The starting design was a nanobody directed at OBPu1, an odorant binding protein of the red palm weevil, Rhynchophorus ferrugineus. It had no reliably modelled position on that target.

Here is the target: MNNLVVLLLYIGYFVVQADLTPQQREELFKVQVECMEETGATDDMIMSAFAGNFSDDPIFKEHLVCIGRKSGVIDDEGKYHKDLMKQGLMTFINDEDTIDQMLEKCYIEQDSIQELAYRMTKCLYNEHFGL

And here is the starting nanobody: QVQLQESGGGLVQPGGSLRLSCAASGSTNVMILMGWYRQTPGNQRELVATITGNGRTRYADSLKGRFTISRENAENTVYLQMNSLKPEDTAIYYCKYEEVDLRFVVSDYWGQGTQVTVSS

The two are predicted to dock like this:
């Protein structure tokens, strides 16, 4: 359960969901701060991402990976667990077919987990606001 | 305490044009989405157009090509250019503004609404 909530931070879109509980917001903020401390991601990087401007600085890409690991969606081998990603997306999009289409479009293998995390996060953000 | 100032509504003949504006003031957080919704009596408020903080736009399918949303640089002001207006465009148009702070608190703000009337 806590991992599911942390996963939702990973998907950039999560920050626009108005129906989060205060407890869920607190858990996300703790993971956010913890990862900012681990990676060096700045407030400006995070706030820009909320507005849809995703920095291509390697620090921000590592931040996305950090959040993915804390949620359990990225394992120690740097592999995504697609089932956990779908579970997290179901919280905001109660339509499995739409989620499958979004993941099919946005989950494209890359040379590194950092690049995959970065590109997928941008894609998912744009697909959600495109709806 | 964000304040939304809407303007540009009014009465226009079919085929005419109007430009709505909405200015958000008092925000210290990040704007993530602004846009326009409209409502006719007895119906739910429906999407017209939105623009994100990074400039991506979205339109209701039925309005594509006639309406254009744009944003003024450096200010939280959005415009809706409405061309080739039809009687079915008659509605109250509401500005929507969404912002987020670093603690993931999302706040939605709505304008008071501006009446657009298209009649022969």

All the structures and binding effects you will meet were computed, and none was measured. Residues are numbered sequentially along each chain, without an antibody numbering scheme.

We begin with T52→I/F104→Y, in the binder's CDR2 and CDR3, where neither old residue had contacts we could trust. The predicted effect on binding was favorable, and this became the running best. Y104 lay against target L28, F29, Q32 and F50 and hydrogen-bonded to Q32, while I52 only grazed target Y125. The added hydroxyl may have helped settle the loop, though the substitutions were not tested separately here.

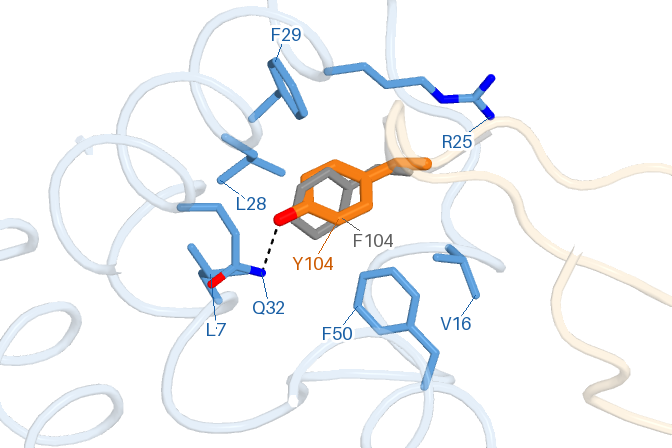
F104→Y near target F29, Q32 and F50, with the old side chain gray, the new one orange and target residues blue. Dashes in these pictures mark polar contacts in a single prediction; the text goes by what most predictions agree on, which may be fewer bonds.

Next came R58→K/S107→N/D108→E, one in CDR2 and two in CDR3, none at a residue in steady contact with the target. Versus the running best, this design was predicted to bind better, and all three were kept. K58 reached target G130, E108 brushed V16, and N107 stayed uninvolved. Binder R56 gained a hydrogen bond to target N126, and Y104 gained one to D43 along with packing on M36, although binder L102 left M47. The benefit may have come from this general reseating.

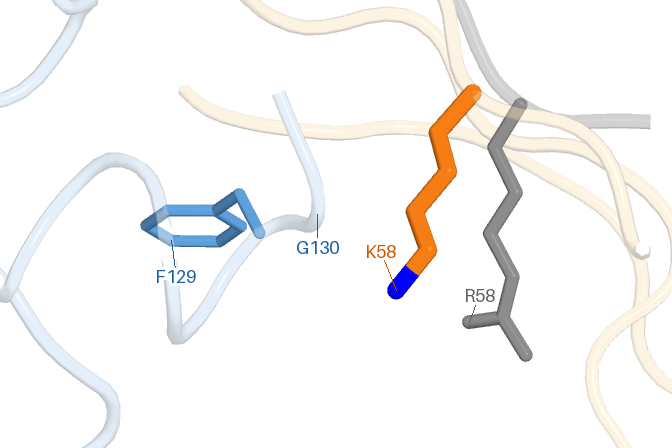
R58→K beside target F129 and G130.

R103→S/Y104→F/V106→F changed CDR3. R103 had formed a salt bridge with target E26 and leaned on F29. Y104 had sat among target F29, Q32, M36, I46, M47 and F50 while bonding to D43, and V106 had touched F50. What we got was a decline in predicted binding. No dependable pose remained. Losing both the charge and the hydroxyl could explain that, but so could the extra bulk at 106.

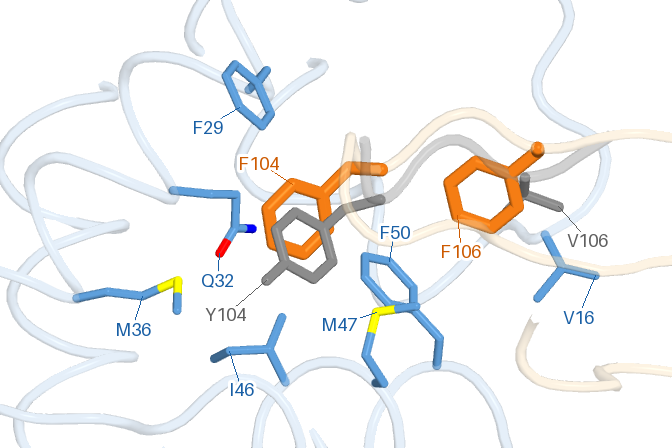
Y104→F/V106→F amid target V16, F29, M47 and F50.

E98→L replaced a CDR3 glutamate that rested on target V16. The model made this binder likely far tighter than the running best, and it was carried forward. L98 packed on target F129, as did binder I32, which gave up A51. Binder V106 gained packing on target F14 and a backbone hydrogen bond to Q17. Leucine probably suited this greasy patch because it could be buried without the cost of stripping water from a charge.

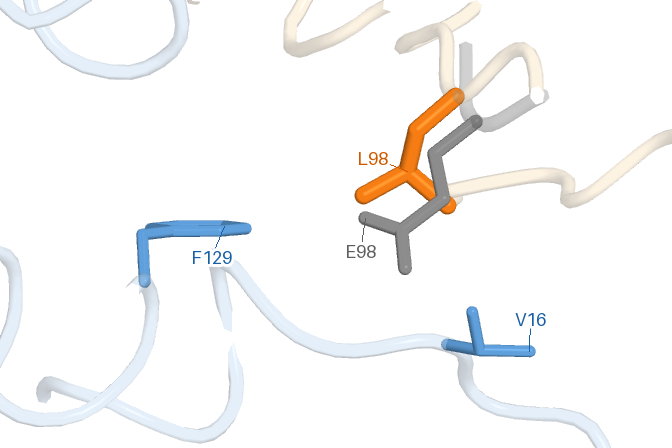
E98→L with target V16 and F129.

In CDR1, I32→R replaced a side chain that contacted target F50 and F129. This design was expected to bind much less strongly than the running best. Its placement became uncertain, presumably because a long, charged side chain fitted poorly against those aromatic rings.

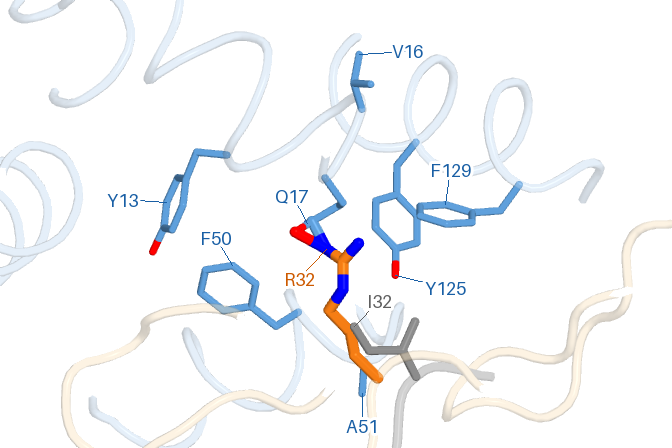
I32→R among target F50, A51, Y125 and F129.

I52→T/L98→I/Y104→S altered the binder's contacts with target L131, F129 and the pocket by D43, respectively. The computed effect was strongly unfavorable. The model found no convincing pose. Shrinking two side chains and reshaping another probably weakened the packing, but we cannot apportion the blame.

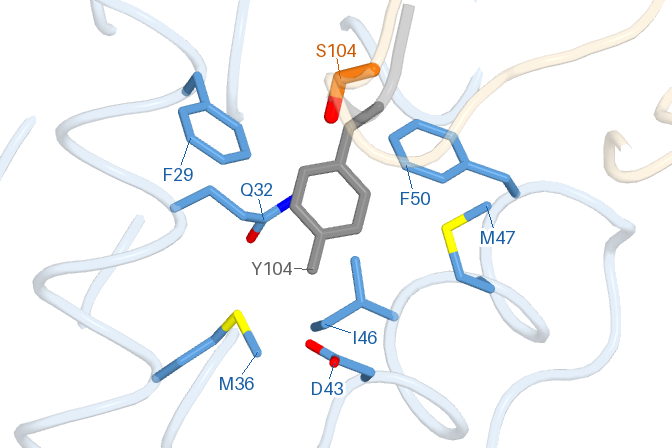
Y104→S with target F29, D43, M47 and F50.

L98→Q/Y104→I again changed the residues on target F129 and in the pocket. The effect on predicted binding was highly detrimental. The binder shifted: Q98 held no steady contact, and I104 moved to target R25 and L28, keeping F50 but losing D43. Binder I32 left F129, and R56 lost its bond to N126. New contacts elsewhere apparently could not replace the leucine and tyrosine.

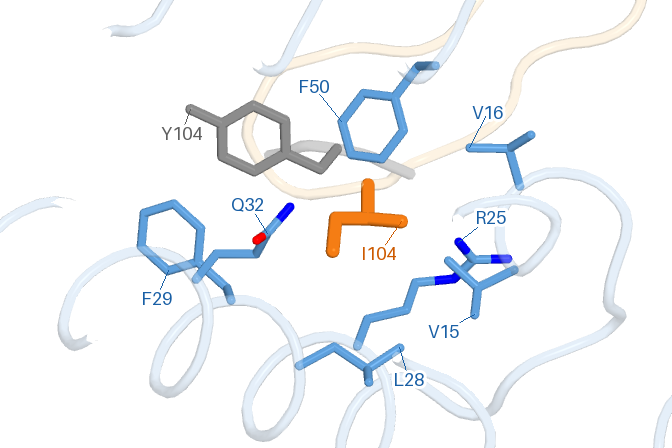
Y104→I near target R25, L28 and F50.

N54→Q lengthened a CDR2 residue that had packed on target G52, hydrogen-bonded to its backbone, and paired backbone to backbone with A51. Versus the running best, it was modelled to bind far worse. Q54 kept G52 and added a bond to target N53, but the A51 pairing disappeared, as did binder V106's contacts with F14 and Q17. One extra methylene may have been enough to disturb the backbone fit.

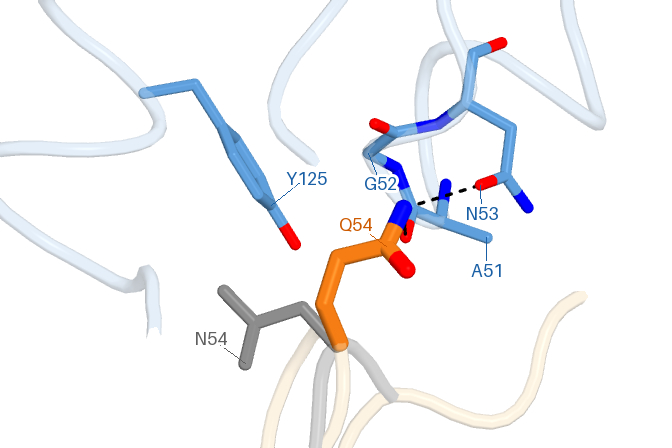
N54→Q near target A51, G52 and N53, with the old binder superimposed on the new pose.

Then came R56→G/V105→I. In CDR2, R56 had hydrogen-bonded to target N126 and the L131 backbone while packing on L131; in CDR3, V105 had rested on target R25. Introducing the pair lowered predicted binding. I105 still met R25, whereas G56 scarcely reached L131. Losing arginine's reach and hydrogen bonds was the likelier cause, though it was not isolated.

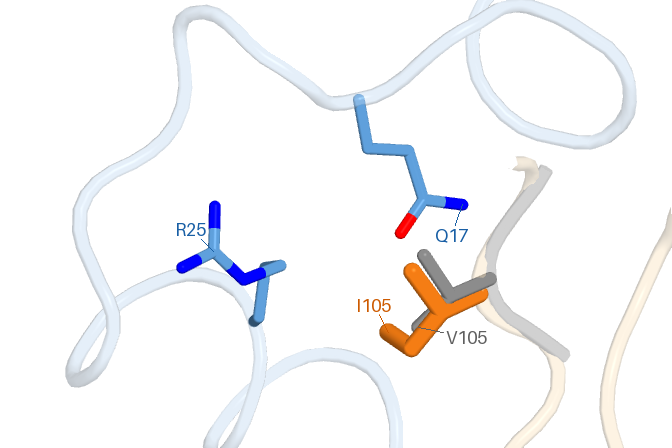
V105→I beside target Q17 and R25.

L33→H/G53→S changed a CDR1 leucine on target F129 and a CDR2 glycine that skimmed A51. This binder was predicted to be much looser than the running best. H33 kept F129 and hydrogen-bonded to target Y125, and S53 still skimmed A51. However, binder I32 lost F129, and N54 lost its A51 pairing and its packing on G52. Either substitution might have displaced its neighbor.

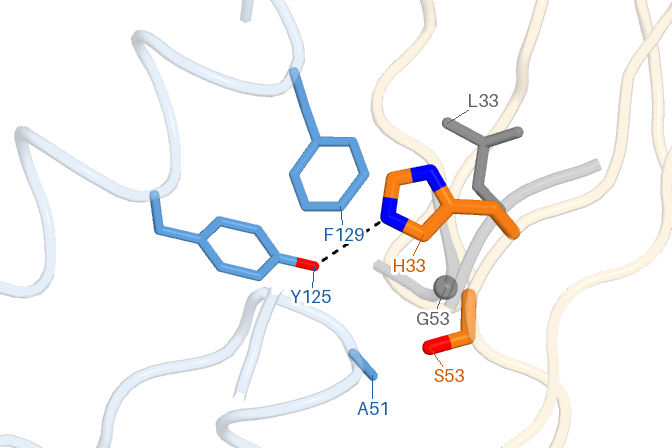
L33→H/G53→S with target A51, Y125 and F129.

Y104→F, on its own, removed only the hydroxyl from the pocket residue that bonded to target D43. This design was computed to bind far less strongly than the running best. F104 moved to target R25 and L28, retaining F50, and the whole pose shifted, costing binder I32 its contact with F50, V100 its contact with M47, and R56 its bond to N126. The hydroxyl seems to have held the ring in place.

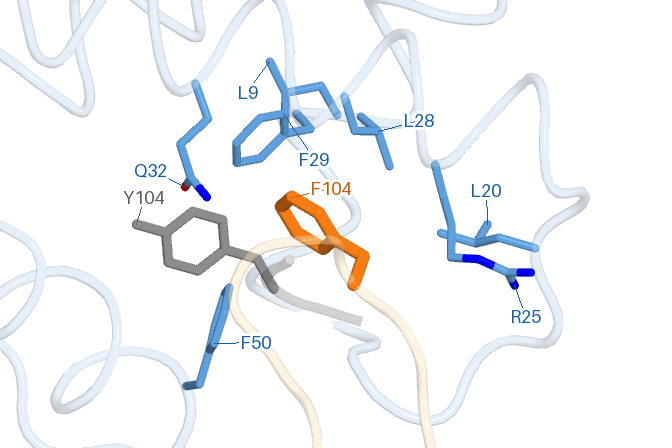
Y104→F near target R25, L28, F29 and F50.

I32→V/N54→V/L98→Y involved all three loops. I32 had touched target F50 and F129, N54 had bonded to A51 and G52, and L98 had packed on F129. The predicted effect was very unfavorable. No trustworthy pose emerged, so the contacts could not tell us which substitution mattered.

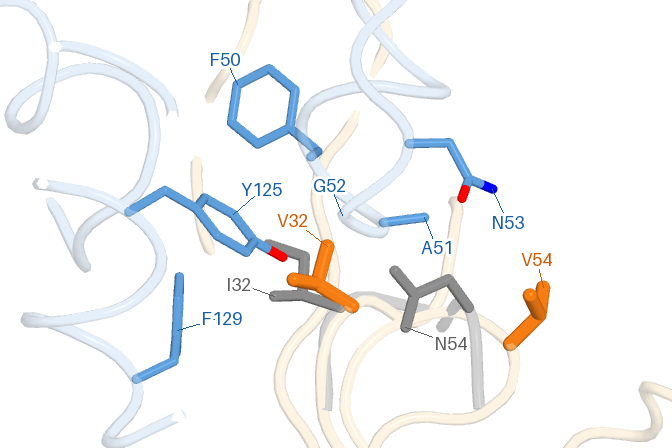
I32→V/N54→V near target F50, A51, G52 and F129, with the variant superimposed on the earlier design's pose.

R103→S, now alone, replaced the arginine that paired with target E26 and lay on F29. Its modelled effect on binding was detrimental. S103 still touched F29, but the salt bridge was gone and binder Y104 lost F50. The charge pair probably contributed directly and also steadied the neighboring tyrosine.

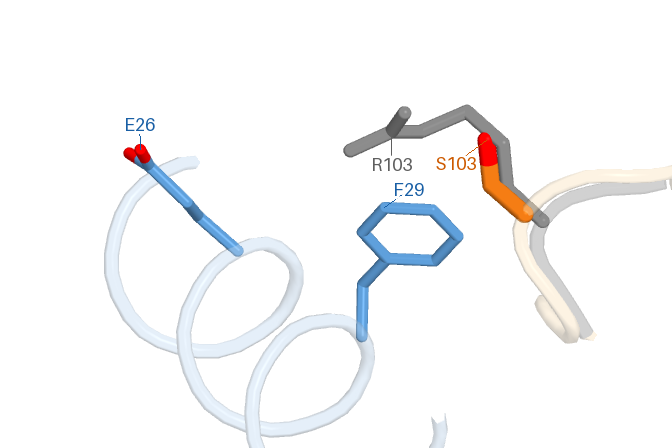
R103→S with target E26 and F29.

I32→V/G53→N/Y104→T changed the binder residues on target F50 and F129, beside A51, and in the pocket. Versus the running best, we saw far worse predicted binding. The model could not place the binder with confidence. Threonine was presumably too short to do the tyrosine's job, though the other substitutions may have contributed.

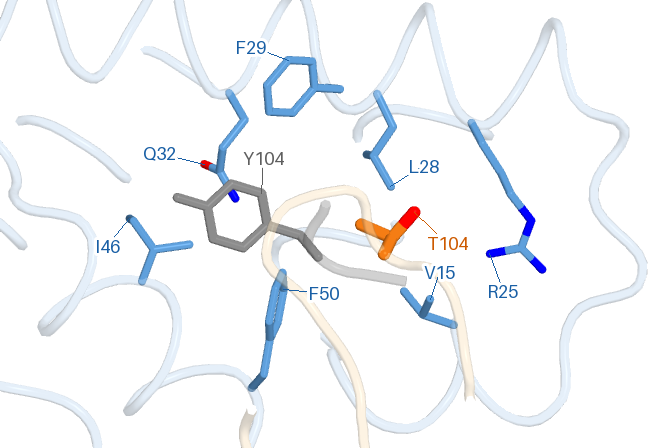
Y104→T among target R25, F29, I46 and F50.

Y104→K/V105→T replaced the pocket tyrosine and the valine on target R25. The result was a decline in predicted binding. K104 formed a salt bridge with target D43 and packed on Y13, Q32, I46, M47 and F50, but missed F29 and M36. T105 stayed on R25, and binder V106 lost F14. Reaching D43 may explain why this loss was milder than the one from Y104→F alone, while a slender chain probably filled the pocket less well than a ring.

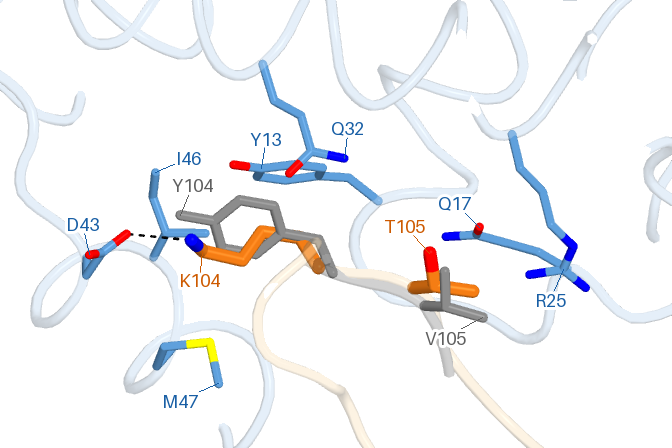
Y104→K/V105→T with target R25, D43, I46 and M47.

The best design overall was therefore the one carrying T52→I/R58→K/E98→L/F104→Y/S107→N/D108→E. It was predicted to bind far better than the start, with moderate confidence in its interface.

Here is its sequence: QVQLQESGGGLVQPGGSLRLSCAASGSTNVMILMGWYRQTPGNQRELVATIIGNGRTKYADSLKGRFTISRENAENTVYLQMNSLKPEDTAIYYCKYLEVDLRYVVNEYWGQGTQVTVSS

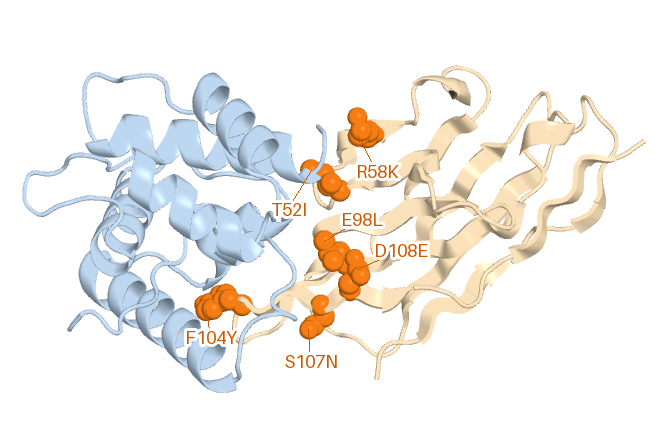
The final complex, with the target pale blue, the binder pale orange and side chains differing from the start as orange spheres.

So what does this target want? The predictions favor tyrosine at binder position 104, with its ring among target F29, M36, I46, M47 and F50 and its hydroxyl on D43. They favor nonpolar side chains around target F129, most clearly L98 and I32, with L33 alongside. Around that core, they favor R103 opposite target E26, a compact N54 against the A51 and G52 backbone and, less certainly, R56 reaching N126 and L131.

They argue against charge at 32 or 98, against lengthening 54, and against giving up either the ring or the hydroxyl at 104. A new hydrogen bond was no reason to expect tighter binding when it came at the cost of the existing fit.